# Mutating a nanobody against a RelE/ParE family toxin

A tryptophan on a helix near the N-terminus is the landmark of this site on the target, a type II toxin-antitoxin system RelE/ParE family toxin. All structures and outcomes here are computed, so they reflect predictions rather than measured binding.

Target sequence: MRIFKNAWFERFARKQKIRDEMLREAVRRAERGLIDADLGGGVIKQRVARPGQGRAGGYRTLILYCQRHRAFFVYGFAKNQQANISDEEEAAFKKAARHVLKLTDEQLYALILKGQFSEVEHDGETVS

Starting nanobody: EVQLVESGGGLVQAGGFLRLSCELRGSTSSTYPYAWFRQAPGKEREFVAGMLTDFLTIEFVKGRFTISRDNAKSTVYLQMSSLKPEDTAIYFCARGGDRGGLSRASAYDYWGRGTQVTVSS

Backbone model:
Amino acid sequence: MRIFKNAWFERFARKQKIRDEMLREAVRRAERGLIDADLGGGVIKQRVARPGQGRAGGYRTLILYCQRHRAFFVYGFAKNQQANISDEEEAAFKKAARHVLKLTDEQLYALILKGQFSEVEHDGETVS
Amino acid sequence: EVQLVESGGGLVQAGGFLRLSCELRGSTSSTYPYAWFRQAPGKEREFVAGMLTDFLTIEFVKGRFTISRDNAKSTVYLQMSSLKPEDTAIYFCARGGDRGGLSRASAYDYWGRGTQVTVSS
Repeated sequence: MRIFKNAWFERFARKQKIRDEMLREAVRRAERGLIDADLGGGVIKQRVARPGQGRAGGYRTLILYCQRHRAFFVYGFAKNQQANISDEEEAAFKKAARHVLKLTDEQLYALILKGQFSEVEHDGETVS
Repeated sequence: EVQLVESGGGLVQAGGFLRLSCELRGSTSSTYPYAWFRQAPGKEREFVAGMLTDFLTIEFVKGRFTISRDNAKSTVYLQMSSLKPEDTAIYFCARGGDRGGLSRASAYDYWGRGTQVTVSS
């Protein structure tokens, strides 16, 4: 499983102090079938919570998801900024999933070099 | 400082086409979200289309309005097609930051002065 952030989510996560370990944990739950909302079309919604905080204090994230292959964090919000996503937003995420989940390794590498995506490091010696 | 300058508005016949431009001046980055809003007389500003990233666009005017960006020209576009009189409004370009709620005006920190679009029947 490889995990990525788009450029906007990278900045959102930094501002909200969402660590990569929290993203890895959200994807681990999805890989076990623990998905907060499956919107279809390769789009899932997952809460990202800090240890010791209640679920109400967490962030909601939108992930373009292919089980056992790739997960792309593309959007996020606190519950006080947005209650849920609109039908138009959901359609946009599904449209994005149709393109992004079909990227070849070469295409994805080129987009990472352009700064459009960044990769979340695998579990191991890199903990931030 | 960031400055957004809209252009390309005008009078157009129903069923016609128009491309609005938003020149991005000052310190800009392709990683910021950009959006078009519009405001008709007596109404609040409403979201039209936004580009969160190159691969994530949100378009509320289904099938008729498309947002795009040309990084070499530091310009964001709104391509408008099949125009209707109800599309008559002032169109504003905006840049957001790191907050969610990107279909809402409150998520946007910088605004242009707007460009008028008038669609005649």

Numbering is sequential along each chain, with no antibody scheme. The tryptophan is target Trp8, and the starting binder meets it with Pro33 from CDR1, Leu52 from CDR2 and Leu102 from CDR3. Each candidate is built on and compared with the template, meaning the best design so far.

## G97D+D98T

With G97D+D98T in CDR3, the modelled interaction stays about the same. Asp97 keeps the backbone hydrogen bond to target Trp8 and adds salt bridges to target Arg11 and Lys15. Position 98 trades target Lys15 for Trp8 and Phe12. Losses elsewhere, including binder Leu102's hydrogen bond to target Tyr75, may offset these gains. The starting design remains the template.

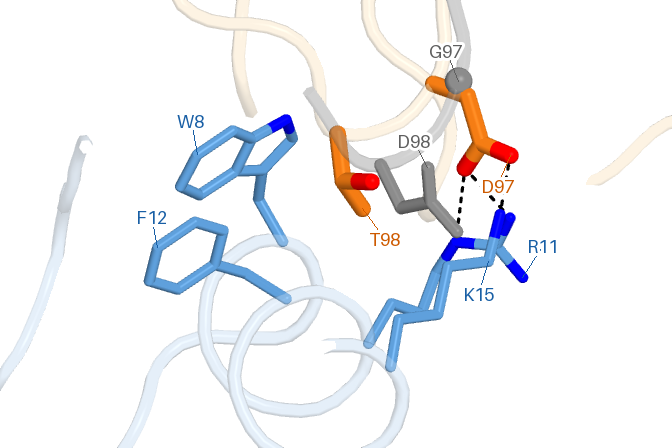
G97D+D98T beside target Trp8, Arg11, Phe12 and Lys15, with old side chains gray, new ones orange and target residues blue. Here and below, any dashes link polar atoms that lie close in one sampled model; some don't hold up in repeat predictions, and the text doesn't count them.

## G100S+L102F

G100S+L102F comes out ahead in the prediction and becomes the template. In CDR3, Gly100's backbone bond to target Gln81 gives way to a serine that hydrogen-bonds to the target Gly76 backbone and rests against Phe77. Phe102 lies against target Tyr75 and Glu89, giving up leucine's Trp8 contact and backbone bond to Tyr75. Either mutation could be responsible.

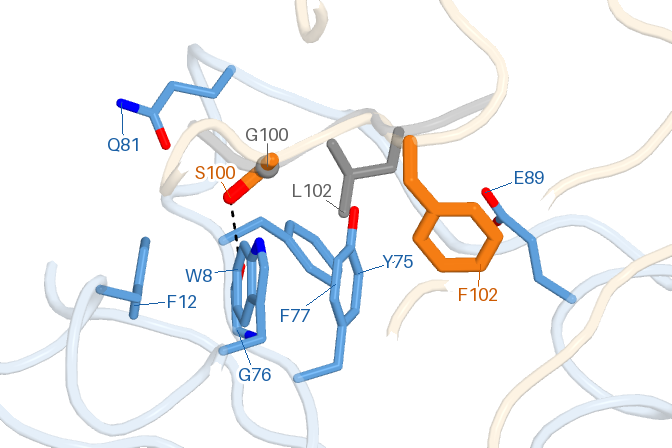
G100S+L102F with target Trp8, Tyr75, Gly76, Phe77, Gln81 and Glu89.

## F55G+S100G

The modelled interaction gets much weaker with F55G+S100G, so neither is kept. In CDR2, Phe55 covers a largely hydrophobic target patch of His99, Val100, Leu111 and Phe117, where glycine makes no lasting contact. Its neighbors lose contacts too, and Gly100 lacks the serine's hydrogen bond. Uncovering the patch and loosening CDR2 plausibly contribute.

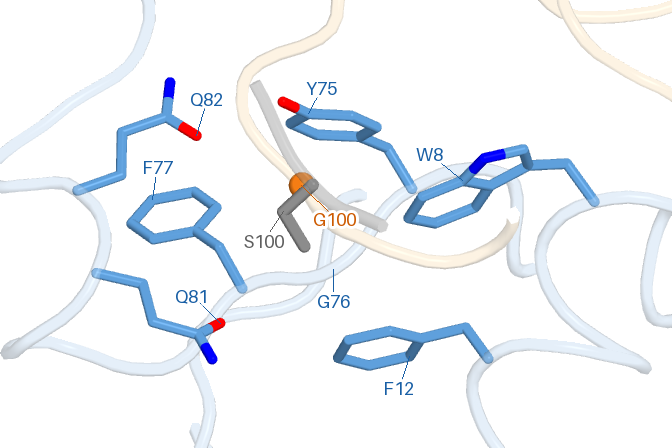
S100G among target Trp8, Tyr75, Gly76, Phe77 and Gln82.

## F55L+F102V

F55L+F102V strengthens the modelled interaction, and both mutations join Ser100 in the template. Leu55 lets go of target His99 but still covers Val100, Leu111 and Phe117. Binder Val102 keeps target Glu89 and loses Tyr75. Neither position appears to need an aromatic ring, though the contacts alone don't explain the gain.

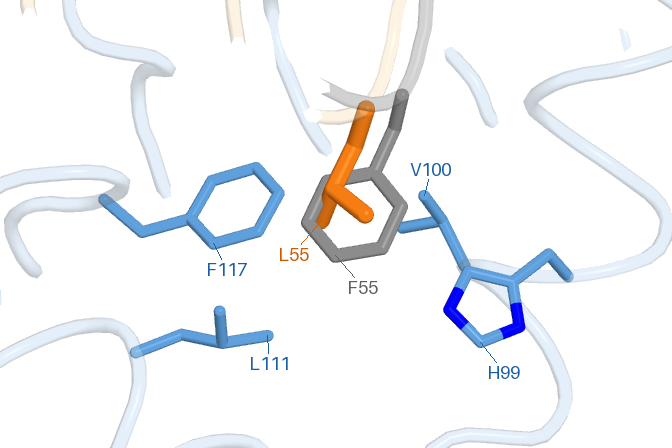
F55L facing target His99, Val100, Leu111 and Phe117.

## Y32E+V102R

Y32E+V102R falls far behind in the prediction and is dropped. In the template, Tyr32 of CDR1 leans on target Arg11, and Val102 on target Glu89. The new charges look complementary on paper, yet the candidate cannot be placed reliably, so there are no new contacts to interpret.

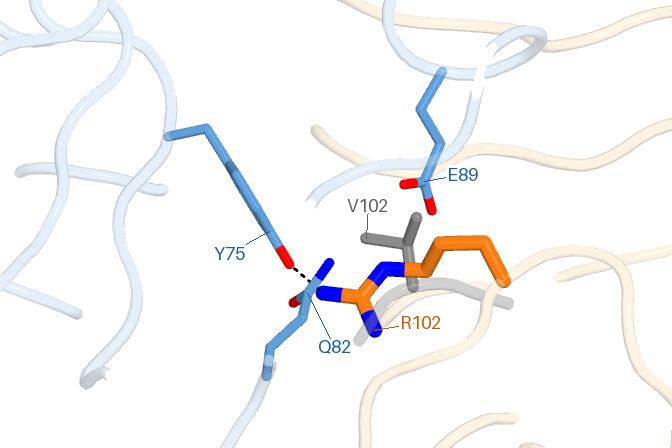
V102R with target Tyr75, Gln82 and Glu89.

## S30Q+E59W

S30Q+E59W gives a weaker modelled interaction, and the template stands. CDR1 position 30 only grazes target Gln116 with either side chain. In CDR2, Trp59 settles against target Lys95, which glutamate hardly reaches. Losing a negative charge near that lysine might outweigh the added contact.

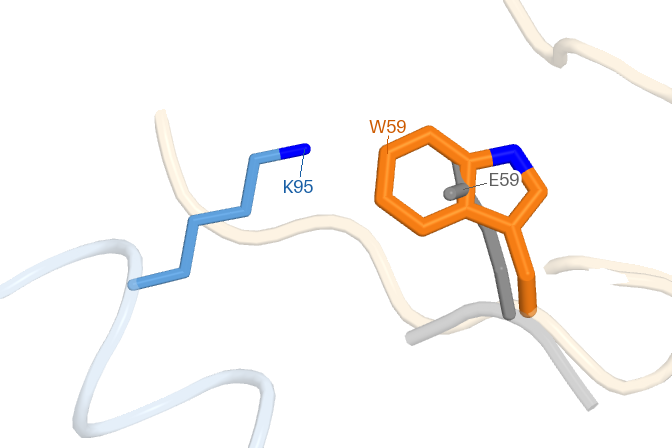
E59W next to target Lys95.

## I58A+G101K

The prediction puts I58A+G101K far behind, and it is discarded. Template Ile58 sits against target Glu88 and Ala92, while Gly101 bonds through its backbone to target Tyr75 and Gln82. No trustworthy arrangement emerges for the candidate. Alanine may remove useful bulk, or lysine may crowd a close backbone approach.

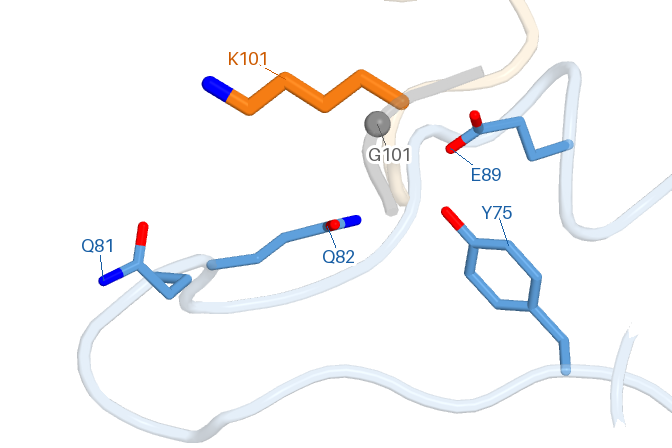
G101K with target Tyr75, Gln81, Gln82 and Glu89.

## L56Y+R104Q

L56Y+R104Q weakens the modelled interaction and is not carried forward. Tyr56 retains leucine's contacts with target Ala92 and Phe93 but loses Val74, perhaps because the larger, more polar ring fits this hydrophobic spot less well. In CDR3, Gln104 gives up arginine's hydrogen bond to the target Gln81 backbone, which could matter as much.

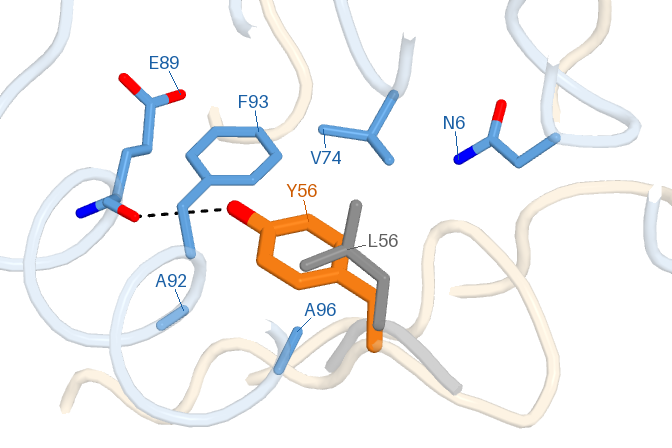
L56Y near target Val74, Ala92 and Phe93.

## I58L+S100G

I58L+S100G comes out about level in the prediction, leaving the template unchanged. Leu58 keeps target Ala92 and shifts from Glu88 to Glu89. Gly100 exchanges the serine's contacts for a backbone bond to target Gln81, while binder Val102 and Ser103 gain hydrogen bonds to target Tyr75 and Glu89, respectively. CDR3 seems able to compensate for losing serine.

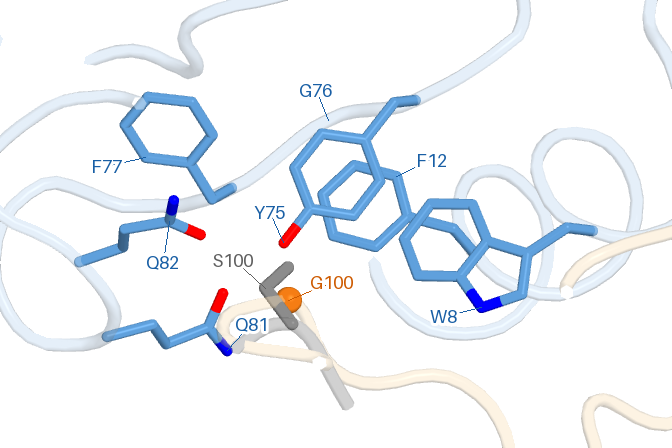
S100G beside target Tyr75, Gly76, Phe77 and Gln81.

## T53M+R99T

With T53M+R99T, the modelled interaction is much weaker, so the template stays. Met53 keeps threonine's contact with target Asn6 and adds Phe117, but binder Asp54 loses target Gln116 and binder Leu52 loses target Tyr75. CDR3 position 99 only skims target Trp8 either way. The longer methionine may displace CDR2, although an indirect role for Arg99 remains possible.

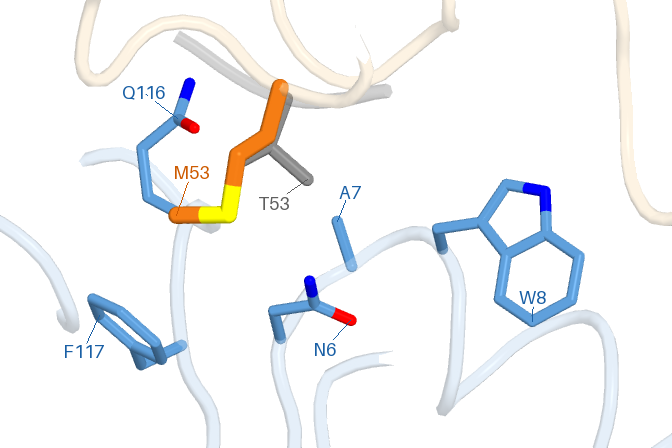
T53M with target Asn6, Gln116 and Phe117.

## D54H+E59M

D54H+E59M comes out behind in the prediction and is set aside. His54 still hydrogen-bonds to target Gln116, but the aspartate's backbone bond is gone. Neighboring Leu55 slips from target Val100 and Leu111 toward His99, which may be the costly change. Position 59 stays marginal, now near target Glu88, which binder Phe60 no longer touches.

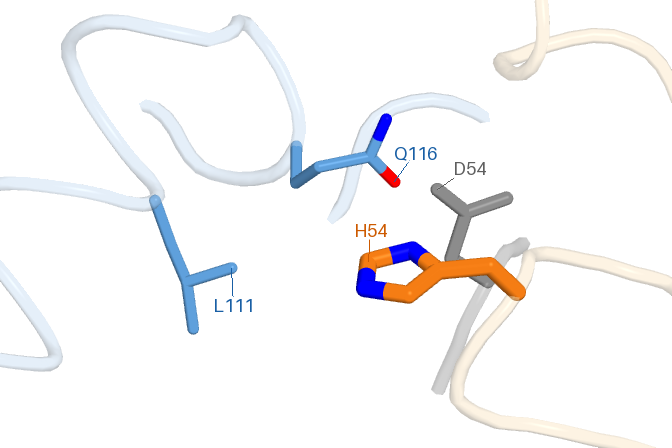
D54H alongside target Leu111 and Gln116.

## T31S+S100K

A much weaker modelled interaction follows T31S+S100K, and neither is retained. Ser31 keeps target Ala7 and a hydrogen bond to Arg11, but loses threonine's backbone bond to that arginine. Lys100 leaves target Gly76 and Phe77 for Phe12 and Gln82. It may be too long for the space serine occupies, though the CDR1 change could also contribute.

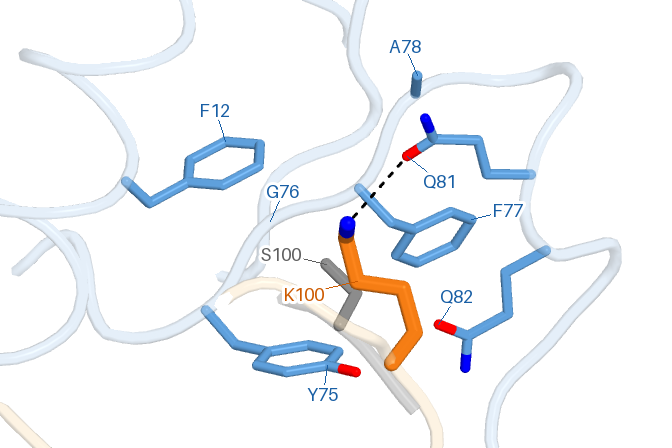
S100K among target Phe12, Gly76, Phe77 and Gln82.

## L56A+S100G

L56A+S100G lands far behind in the prediction and is dropped. Alanine loses leucine's hold on target Val74, Ala92 and Phe93, and binder Thr53 and Asp54 lose their contacts too. Gly100 only brushes the target. Since S100G is tolerated alongside I58L, shortening Leu56 is the likelier cause.

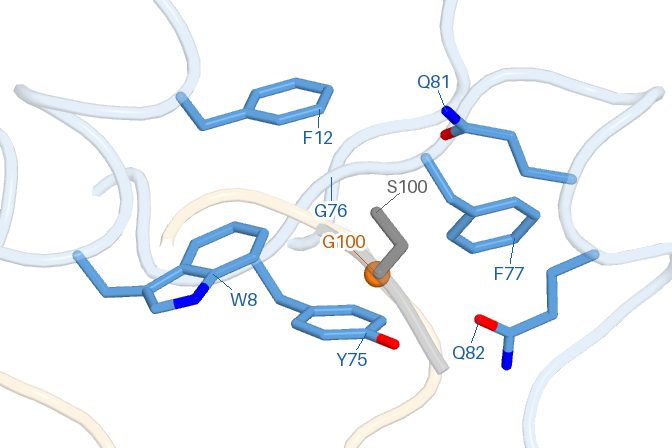
S100G with target Trp8, Tyr75, Gly76, Phe77, Gln81 and Gln82.

## L56V+T57Y

The modelled interaction weakens sharply with L56V+T57Y, so the template holds. Val56 reaches target Ala92 and Phe93 but, like tyrosine and alanine, misses Val74. Tyr57 stays peripheral, as threonine does, while binder Leu52 loses target Trp8. The pattern suggests that leucine's length and shape matter at 56, though no candidate changes it alone.

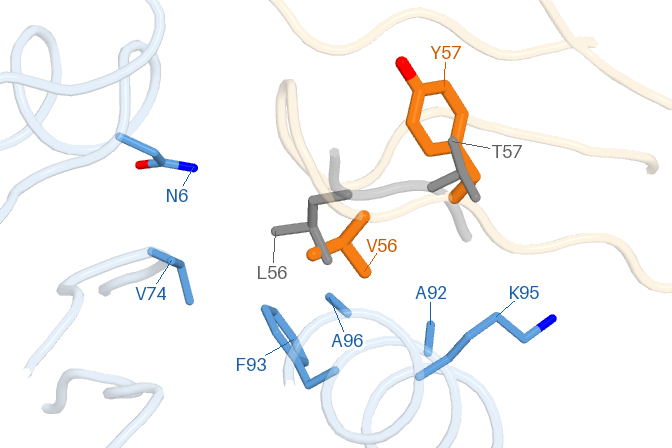
L56V+T57Y near target Val74, Ala92, Phe93 and Lys95.

## P33E+S100H

P33E+S100H trails far behind in the prediction and is discarded. Template Pro33 rests on target Trp8, and Ser100 tucks against target Gly76 and Phe77. The candidate has no dependable placement, so a charge against the tryptophan and crowding by histidine are only possible explanations.

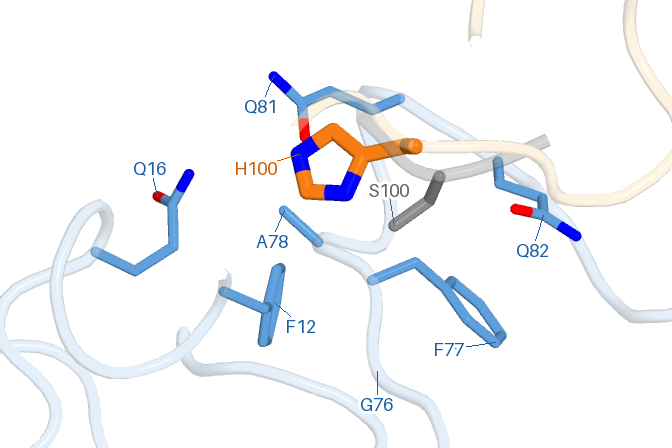
S100H with target Phe12, Gly76, Phe77 and Gln82.

## Y32S+G97V

Y32S+G97V leaves the modelled interaction essentially unchanged and is not adopted. Ser32 loses most of tyrosine's contact with target Arg11. Val97 gains a backbone bond to target Lys15 where glycine makes little contact, and binder Asp98 forms a salt bridge with target Arg11. Gains in CDR3 may balance the loss in CDR1.

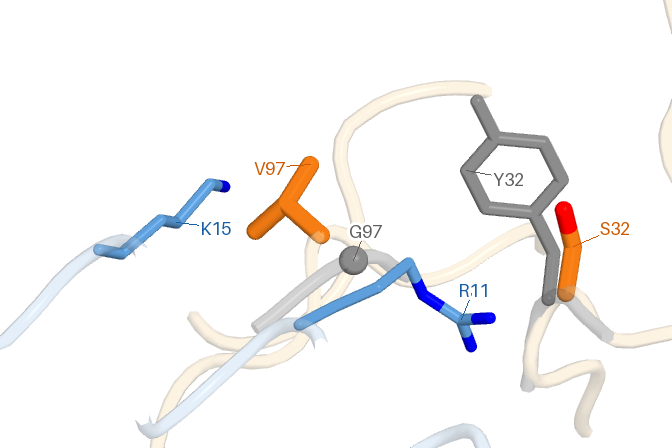
Y32S+G97V beside target Arg11 and Lys15.

## L55A+V102P

L55A+V102P comes out behind in the prediction and is not kept. Ala55 scarcely reaches the target patch that leucine covers. Pro102 moves from target Glu89 to Tyr75, while binder Gly101 and Arg104 lose hydrogen bonds to target Gln82 and Gln81, respectively. Reduced hydrophobic burial and a constrained CDR3 backbone could both contribute.

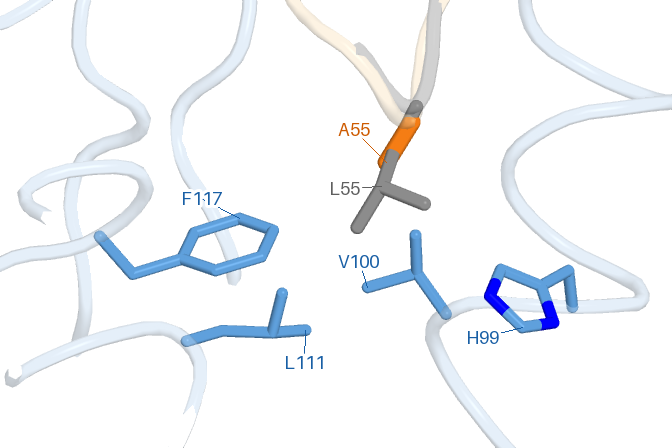
L55A facing target His99, Val100, Leu111 and Phe117.

## What this target wants from a binder

The best design overall is the F55L+F102V candidate, which carries F55L+G100S+L102V relative to the start. It comes out far ahead of the starting nanobody in the prediction, with a confidently modelled interface.

Final sequence: EVQLVESGGGLVQAGGFLRLSCELRGSTSSTYPYAWFRQAPGKEREFVAGMLTDLLTIEFVKGRFTISRDNAKSTVYLQMSSLKPEDTAIYFCARGGDRSGVSRASAYDYWGRGTQVTVSS

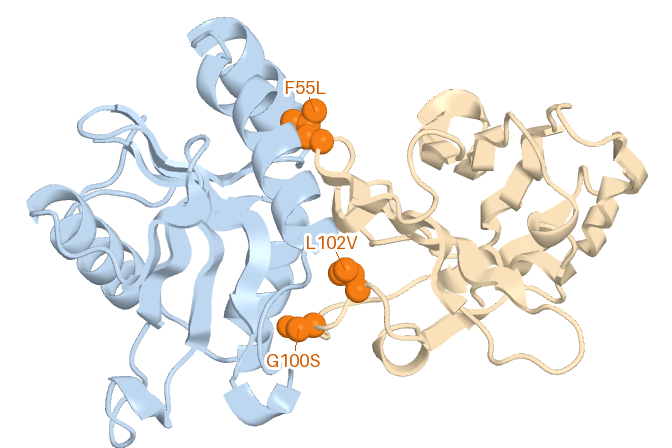
The whole final complex, with the target pale blue, the binder pale orange and the side chains of F55L+G100S+L102V as orange spheres.

The predictions favor a hydrophobic center in CDR2, with Leu55 on target Val100, Leu111 and Phe117, and Leu56 on target Val74, Ala92 and Phe93. Around it, binder Pro33 and Leu52 flank target Trp8, Thr31 hydrogen-bonds to target Arg11, and Asp54 holds target Gln116.

In CDR3, they favor small residues near the target strand: serine at 100, with glycine tolerated alongside I58L, and glycine at 101 making backbone hydrogen bonds. A compact valine suffices at 102, and Arg104 reaches the target Gln81 backbone. Binder positions 32, 97 and 98 accept some changes without a predicted gain.

Because the mutations come in pairs, advice about single positions is inference. With that limit, the predictions argue against shrinking binder position 55 to alanine or glycine, replacing Leu56, lengthening Thr53, or putting bulky side chains at 100 and 101. They also give no reason to add a charge merely because the target has an opposite one nearby.